Engineer: The target is the bacterial phosphoenolpyruvate-dependent sugar phosphotransferase system component EIIA 2: MDANVFSKANILFDHDSQTQEEAFHAIAEHVNKLGYADSVDSFFTGLMNREKETTTGFKNGIAIPHSNDASVKRPGLFVIKFDHQIEWNALDKKPVQVAIALSIPQEGSKEHLRLLSKIARKLMDEDFTKIILENDDPDILAQAINEI

The starting minibinder is: SESEEERIERLLEILFILAQLAPDFSDDEIIEAFRELVPEDSKPPFDEDYLRRELKELKEEFKERIKQ

Analyst: All structures and outcomes here come from computation, not experiment.

Engineer: Should I expect Leu37Met, in the binder's second helix, to leave binding intact or change it?

Analyst: Change it, for the better, by prediction. Methionine rests against target Ser117 and Arg121 as leucine did, while binder Ile14 gains contact with Arg121. The flexible side chain may fit this patch better. This becomes the parent sequence.

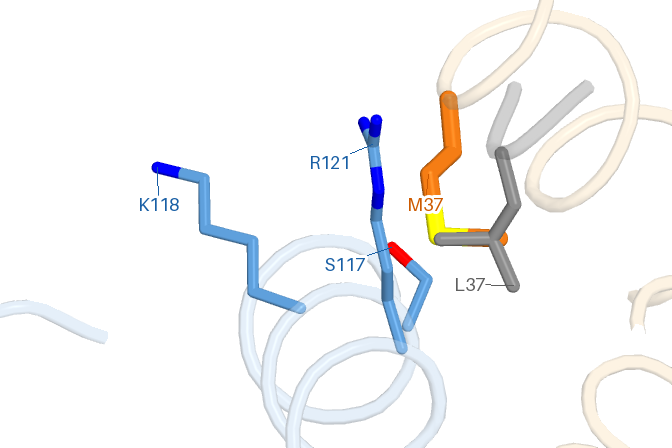
Leu37Met beside target Ser117, Lys118 and Arg121, with the old side chain gray, the new one orange and target residues blue. In every panel, a dashed line is a polar contact in that particular model; some don't hold up in repeat predictions, and the text doesn't count them.

Engineer: If we swap in Ile14Phe, Glu29Leu and Glu32Tyr, does the binder hold on any differently?

Analyst: Yes, it is predicted to lose hold. Phe14 meets the same target residues as isoleucine, Ala120, Arg121 and Met124, and position 29 stays peripheral. Tyr32 gives up a salt bridge to target Lys110, but no mutation can be blamed alone.

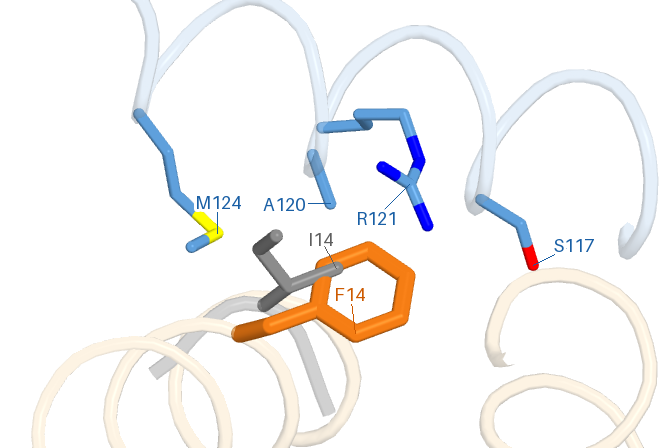
Ile14Phe with target Ala120, Arg121 and Met124.

Engineer: Evaluate the effect of Arg10Glu, in the first helix, on affinity.

Analyst: Predicted affinity decreases. Either side chain lies against target Met124. Binder Met37 loses contact with target Arg121, but the contacts offer no clear explanation.

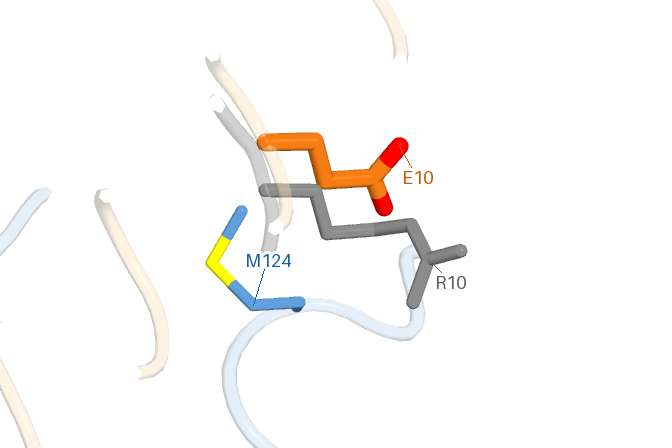
Arg10Glu next to target Met124.

Engineer: Should I expect Ala22Met, Pro23Val and Ile66Pro to change binding?

Analyst: Yes, for the worse, in the model. In the binder's loop, Met22 gains contact with target Leu113 and Leu116, and Val23 with Arg50. However, binder Leu18 leaves target Leu116 and Ser117, and Pro66 abandons isoleucine's contacts with Glu53 and Thr54. Proline may also disturb the third helix.

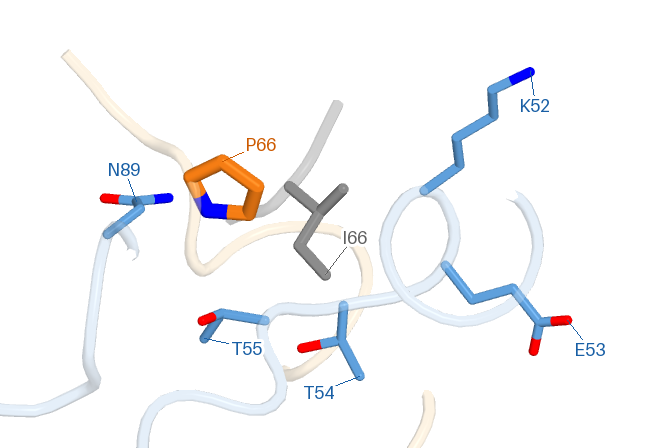
Ile66Pro near target Glu53, Thr54 and Asn89.

Engineer: If we swap in Glu36Ser, in the second helix, does the hold differ?

Analyst: Yes, the computed hold weakens. Glutamate forms a salt bridge with target Arg114, whereas serine makes no lasting contact. Binder Glu32 also loses its bridge to Lys110. This basic patch probably prefers a negative partner.

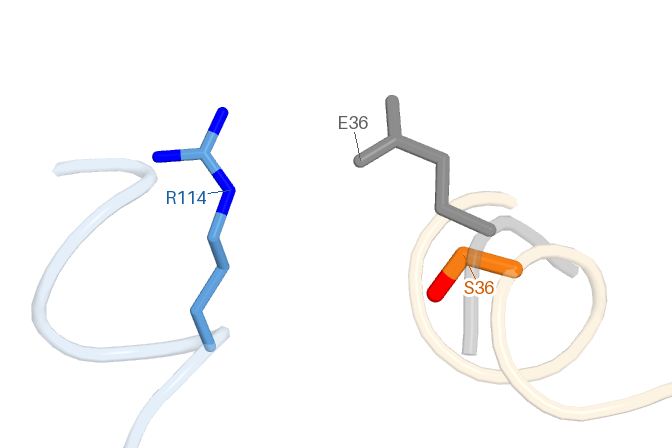
Ala-sized and larger side chains aside, Glu36Ser is shown with target Arg114.

Engineer: Evaluate Ala33Glu, Val38Met and Arg65His together.

Analyst: Predicted affinity increases. Alanine contacted only target Leu113; Glu33 adds Ser117 and salt bridges to Lys110 and Arg114, while binder Glu32 loses its own to Lys110. Met38 merely brushes Arg121. Where arginine had no steady partner, His65 hydrogen-bonds to the target's Ala90 backbone and lies against Leu91 and Lys93. Either new anchor could matter, and all three mutations enter the parent sequence.

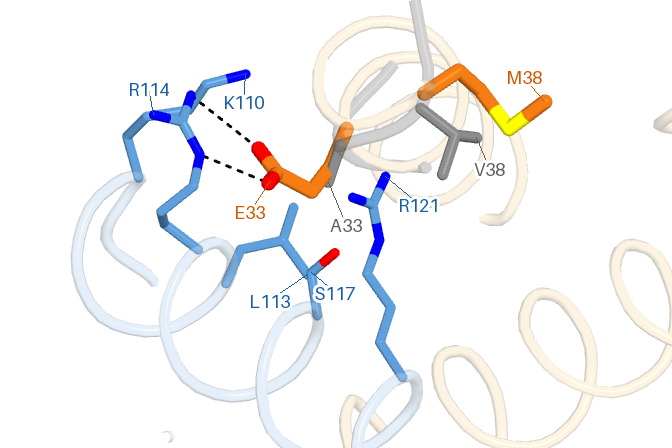
Ala33Glu and Val38Met with target Lys110, Leu113, Arg114, Ser117 and Arg121.

Engineer: Should I expect Glu32Asp to leave binding intact?

Analyst: Yes, roughly intact, by prediction. Glu32 now only grazes target Lys110, so the shorter aspartate probably loses little by falling out of reach. The parent sequence keeps glutamate.

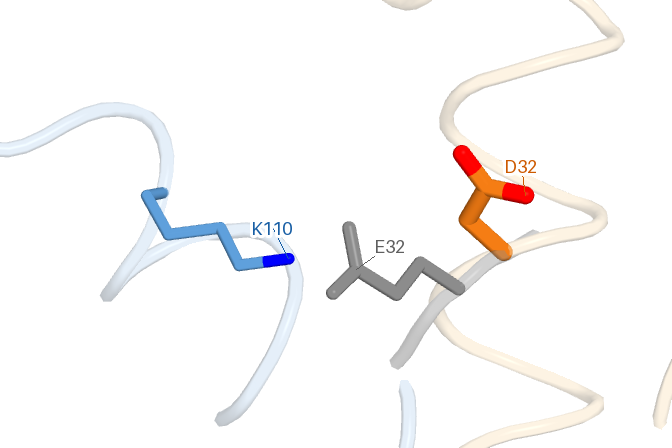
Glu32Asp near target Lys110.

Engineer: If we swap in Glu13Gln, Leu21Phe and Glu29Asp, does the binder hold differently?

Analyst: Yes, its modelled hold slips. Gln13 keeps target Met124 but loses the salt bridge to Lys59. Phe21, in the first helix, retains target Ile64, His66 and Leu116, trading Leu102 and Ile119 for Thr56. Asp29 stays marginal, and binder Ile17 leaves Met124. These effects can't be separated.

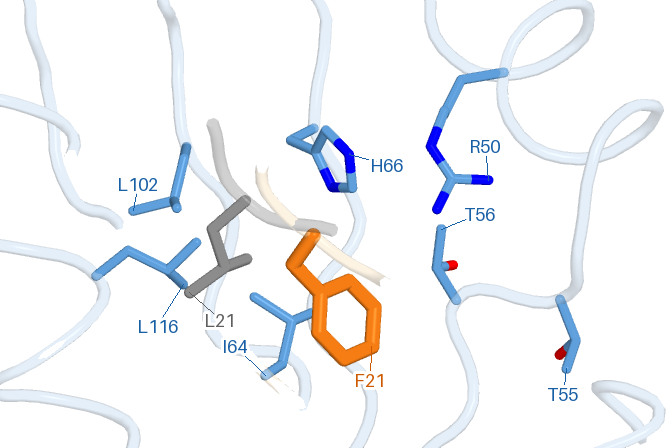
Leu21Phe among target Thr56, Ile64, His66, Leu102 and Leu116.

Engineer: Evaluate Glu13Gly, Leu21Phe and Ile66His.

Analyst: Computed affinity increases. Gly13 also lacks the Lys59 bridge, so that bridge looks dispensable. Binder Phe16 now settles against target Phe58, Lys59 and Leu91, perhaps using the vacated space, and Phe21 reaches Phe58 too. Binder His66 keeps isoleucine's Thr54 contact, adds Lys52 and Glu53, and hydrogen-bonds to the Lys52 backbone. Phe21 appears in both a weaker and a stronger design, so context seems important. All three join the parent sequence.

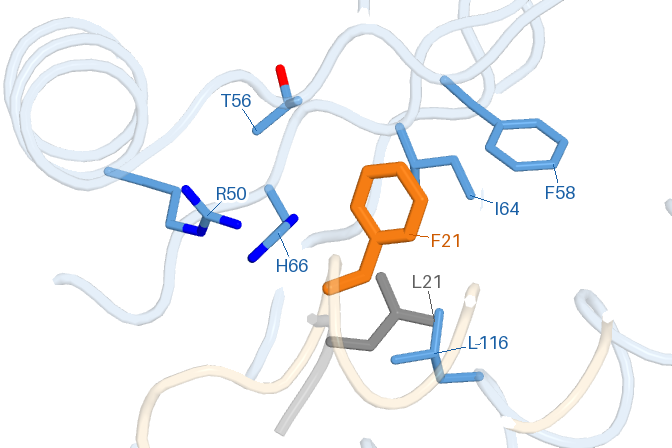
Leu21Phe with target Thr56, Phe58, Ile64, His66 and Leu116, the old binder laid onto the new pose.

Engineer: Should I expect Glu33Lys to change binding?

Analyst: Yes, greatly for the worse, by prediction, and the complex can no longer be placed reliably. Glutamate pairs with target Arg114 and hydrogen-bonds to Ser117. Lysine presumably brings repulsion from Arg114 and nearby Lys110.

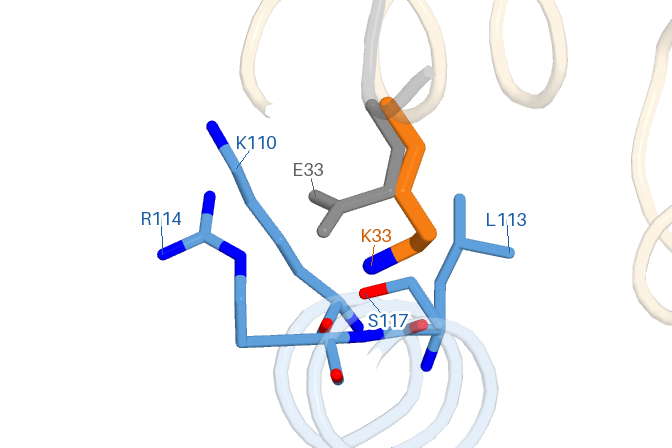
Glu33Lys laid onto the earlier design's pose, with target Lys110, Leu113, Arg114 and Ser117.

Engineer: If we swap in Glu9Met, Asp24His and His66Leu, does the hold differ?

Analyst: Yes, the predicted hold is much weaker. Position 9 still just grazes target Met124, and His24 removes a like-charge approach to Glu53. Leu66 keeps Glu53 and Thr54 but cannot make histidine's hydrogen bond to the Lys52 backbone. That loss plausibly contributes, alongside binder Arg10 leaving Met124 and Phe16 leaving Lys59.

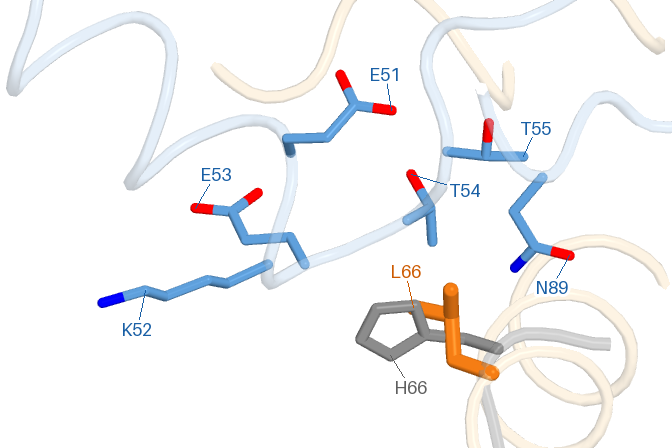
His66Leu beside target Lys52, Glu53 and Thr54.

Engineer: Evaluate Glu29Ala, in the second helix.

Analyst: No discernible effect on predicted affinity. Both residues only skim target Leu113, so this side chain seems to contribute little. The parent sequence stands.

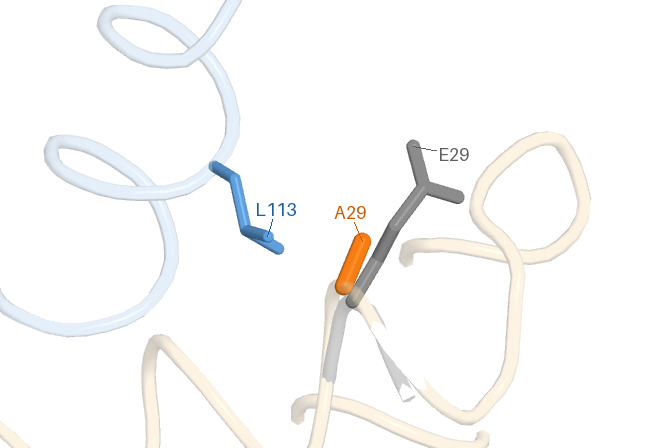
Glu29Ala near target Leu113.

Engineer: Should I expect Ala22Val, Glu33Asn and Lys63Arg to leave binding intact?

Analyst: No, it is expected to weaken sharply. Val22 loses alanine's faint contacts with target Leu113 and Leu116, and position 63 stays at the edge of Thr54. Asn33 retains Leu113 and the Ser117 hydrogen bond but loses the Arg114 salt bridge. That fits a preference for negative charge, without isolating it.

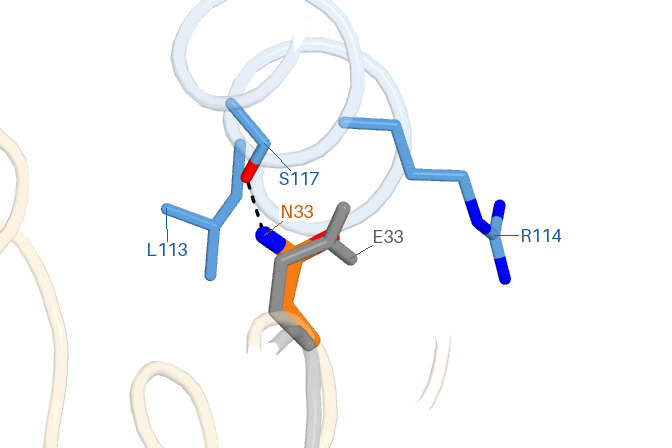
Glu33Asn with target Leu113, Arg114 and Ser117.

Engineer: If we swap in Gly13Leu, Phe16Tyr and Ile30Leu, does the binder hold differently?

Analyst: Yes, it loses much of its modelled hold. Leu13 packs against target Phe58 and Met124, while Tyr16 keeps only Leu91, losing Phe58 and Lys59. Binder Gln20 loses its hydrogen bond to the Gly57 backbone, and position 30 stays marginal. The added bulk at 13 and 16 may crowd this target loop.

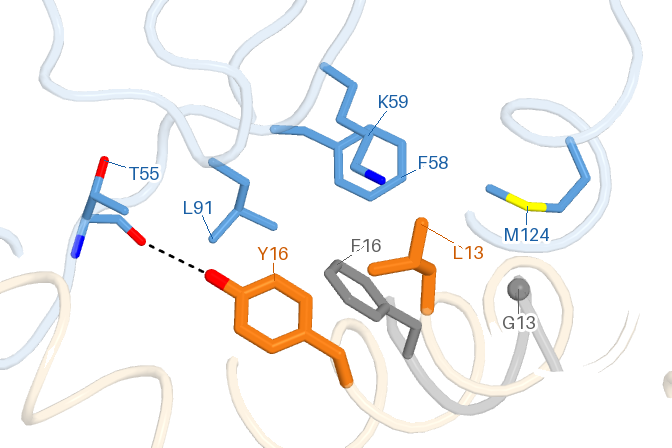
Phe16Tyr and Gly13Leu with target Phe58, Lys59, Leu91 and Met124.

Engineer: Evaluate Glu36Asp.

Analyst: Predicted affinity is about unchanged, and Glu36 stays. The salt bridge to target Arg114 fades to a glancing contact, but unlike serine, aspartate keeps the charge. That may suffice, particularly with binder Glu33 now also serving Arg114.

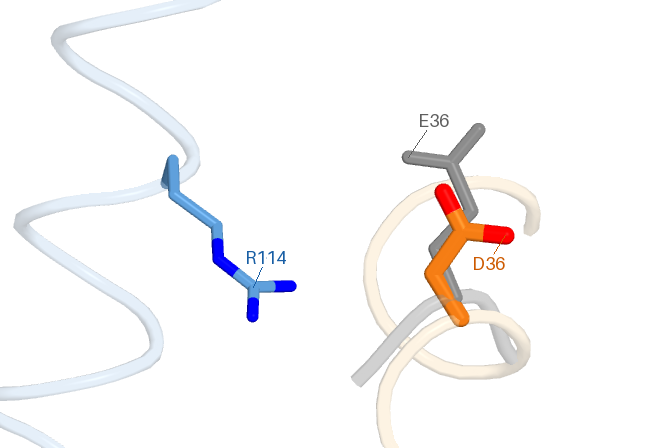
Glu36Asp beside target Arg114.

Engineer: Should I expect Arg10Lys, Gln20His and Ile30Met to change binding?

Analyst: Yes, much for the worse, by prediction. Lys10 loosens from target Met124, and Met30 remains peripheral. His20 keeps glutamine's hydrogen bonds to Arg50 and Thr55 and adds contact with Thr54, but loses the bond to Gly57. Binder Glu33 and Glu36 both lose their Arg114 bridges, suggesting a wider shift that can't be assigned to one mutation.

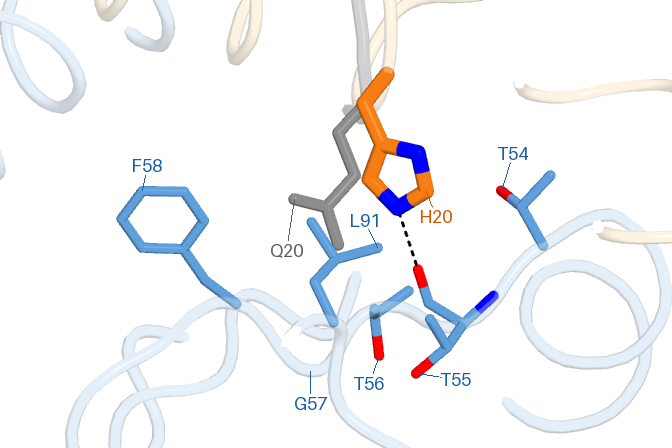
Gln20His with target Thr54, Thr55, Gly57 and Leu91.

Engineer: Which design is best overall?

Analyst: The one carrying Glu13Gly, Leu21Phe, Ala33Glu, Leu37Met, Val38Met, Arg65His and Ile66His. It has a confidently modelled interface and is predicted to bind far better than the start: SESEEERIERLLGILFILAQFAPDFSDDEIIEEFREMMPEDSKPPFDEDYLRRELKELKEEFKEHHKQ

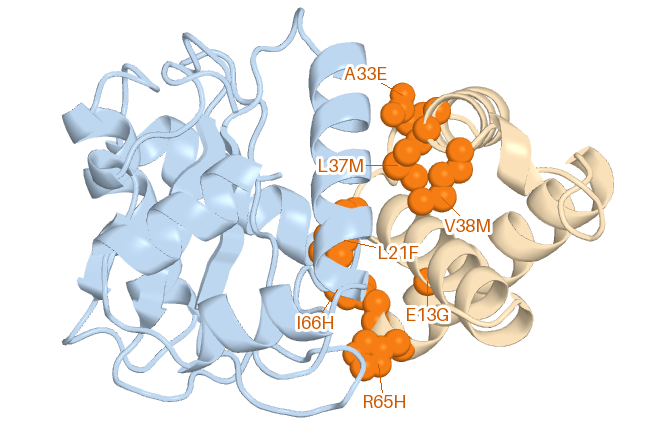
The final complex, with the target pale blue, the binder pale orange and side chains that differ from the start as orange spheres.

Engineer: What does this target want from a binder?

Analyst: The predictions favor a hydrophobic first-helix face, with binder Ile14, Phe16, Ile17, Leu18 and Phe21 covering target Phe58, Ile64, Leu91, Leu116 and Ala120. Beside it, Arg10 meets target Met124, and Gln20 hydrogen-bonds to the backbone at Thr55 and Gly57. On the second helix, they favor acidic side chains at 33 and 36 facing target Arg114, and methionine at 37 against Arg121. The best design's third helix offers histidines at 65 and 66 to target backbone groups, though neither is tested alone. Binder positions 29 and 32 tolerate shorter side chains.

Above all, the predictions argue against positive charge at binder position 33, and also against glutamate at 10 and serine at 36. More tentatively, since these mutations come in groups, they discourage extra bulk at 13 and 16, histidine at 20, and proline or leucine at 66.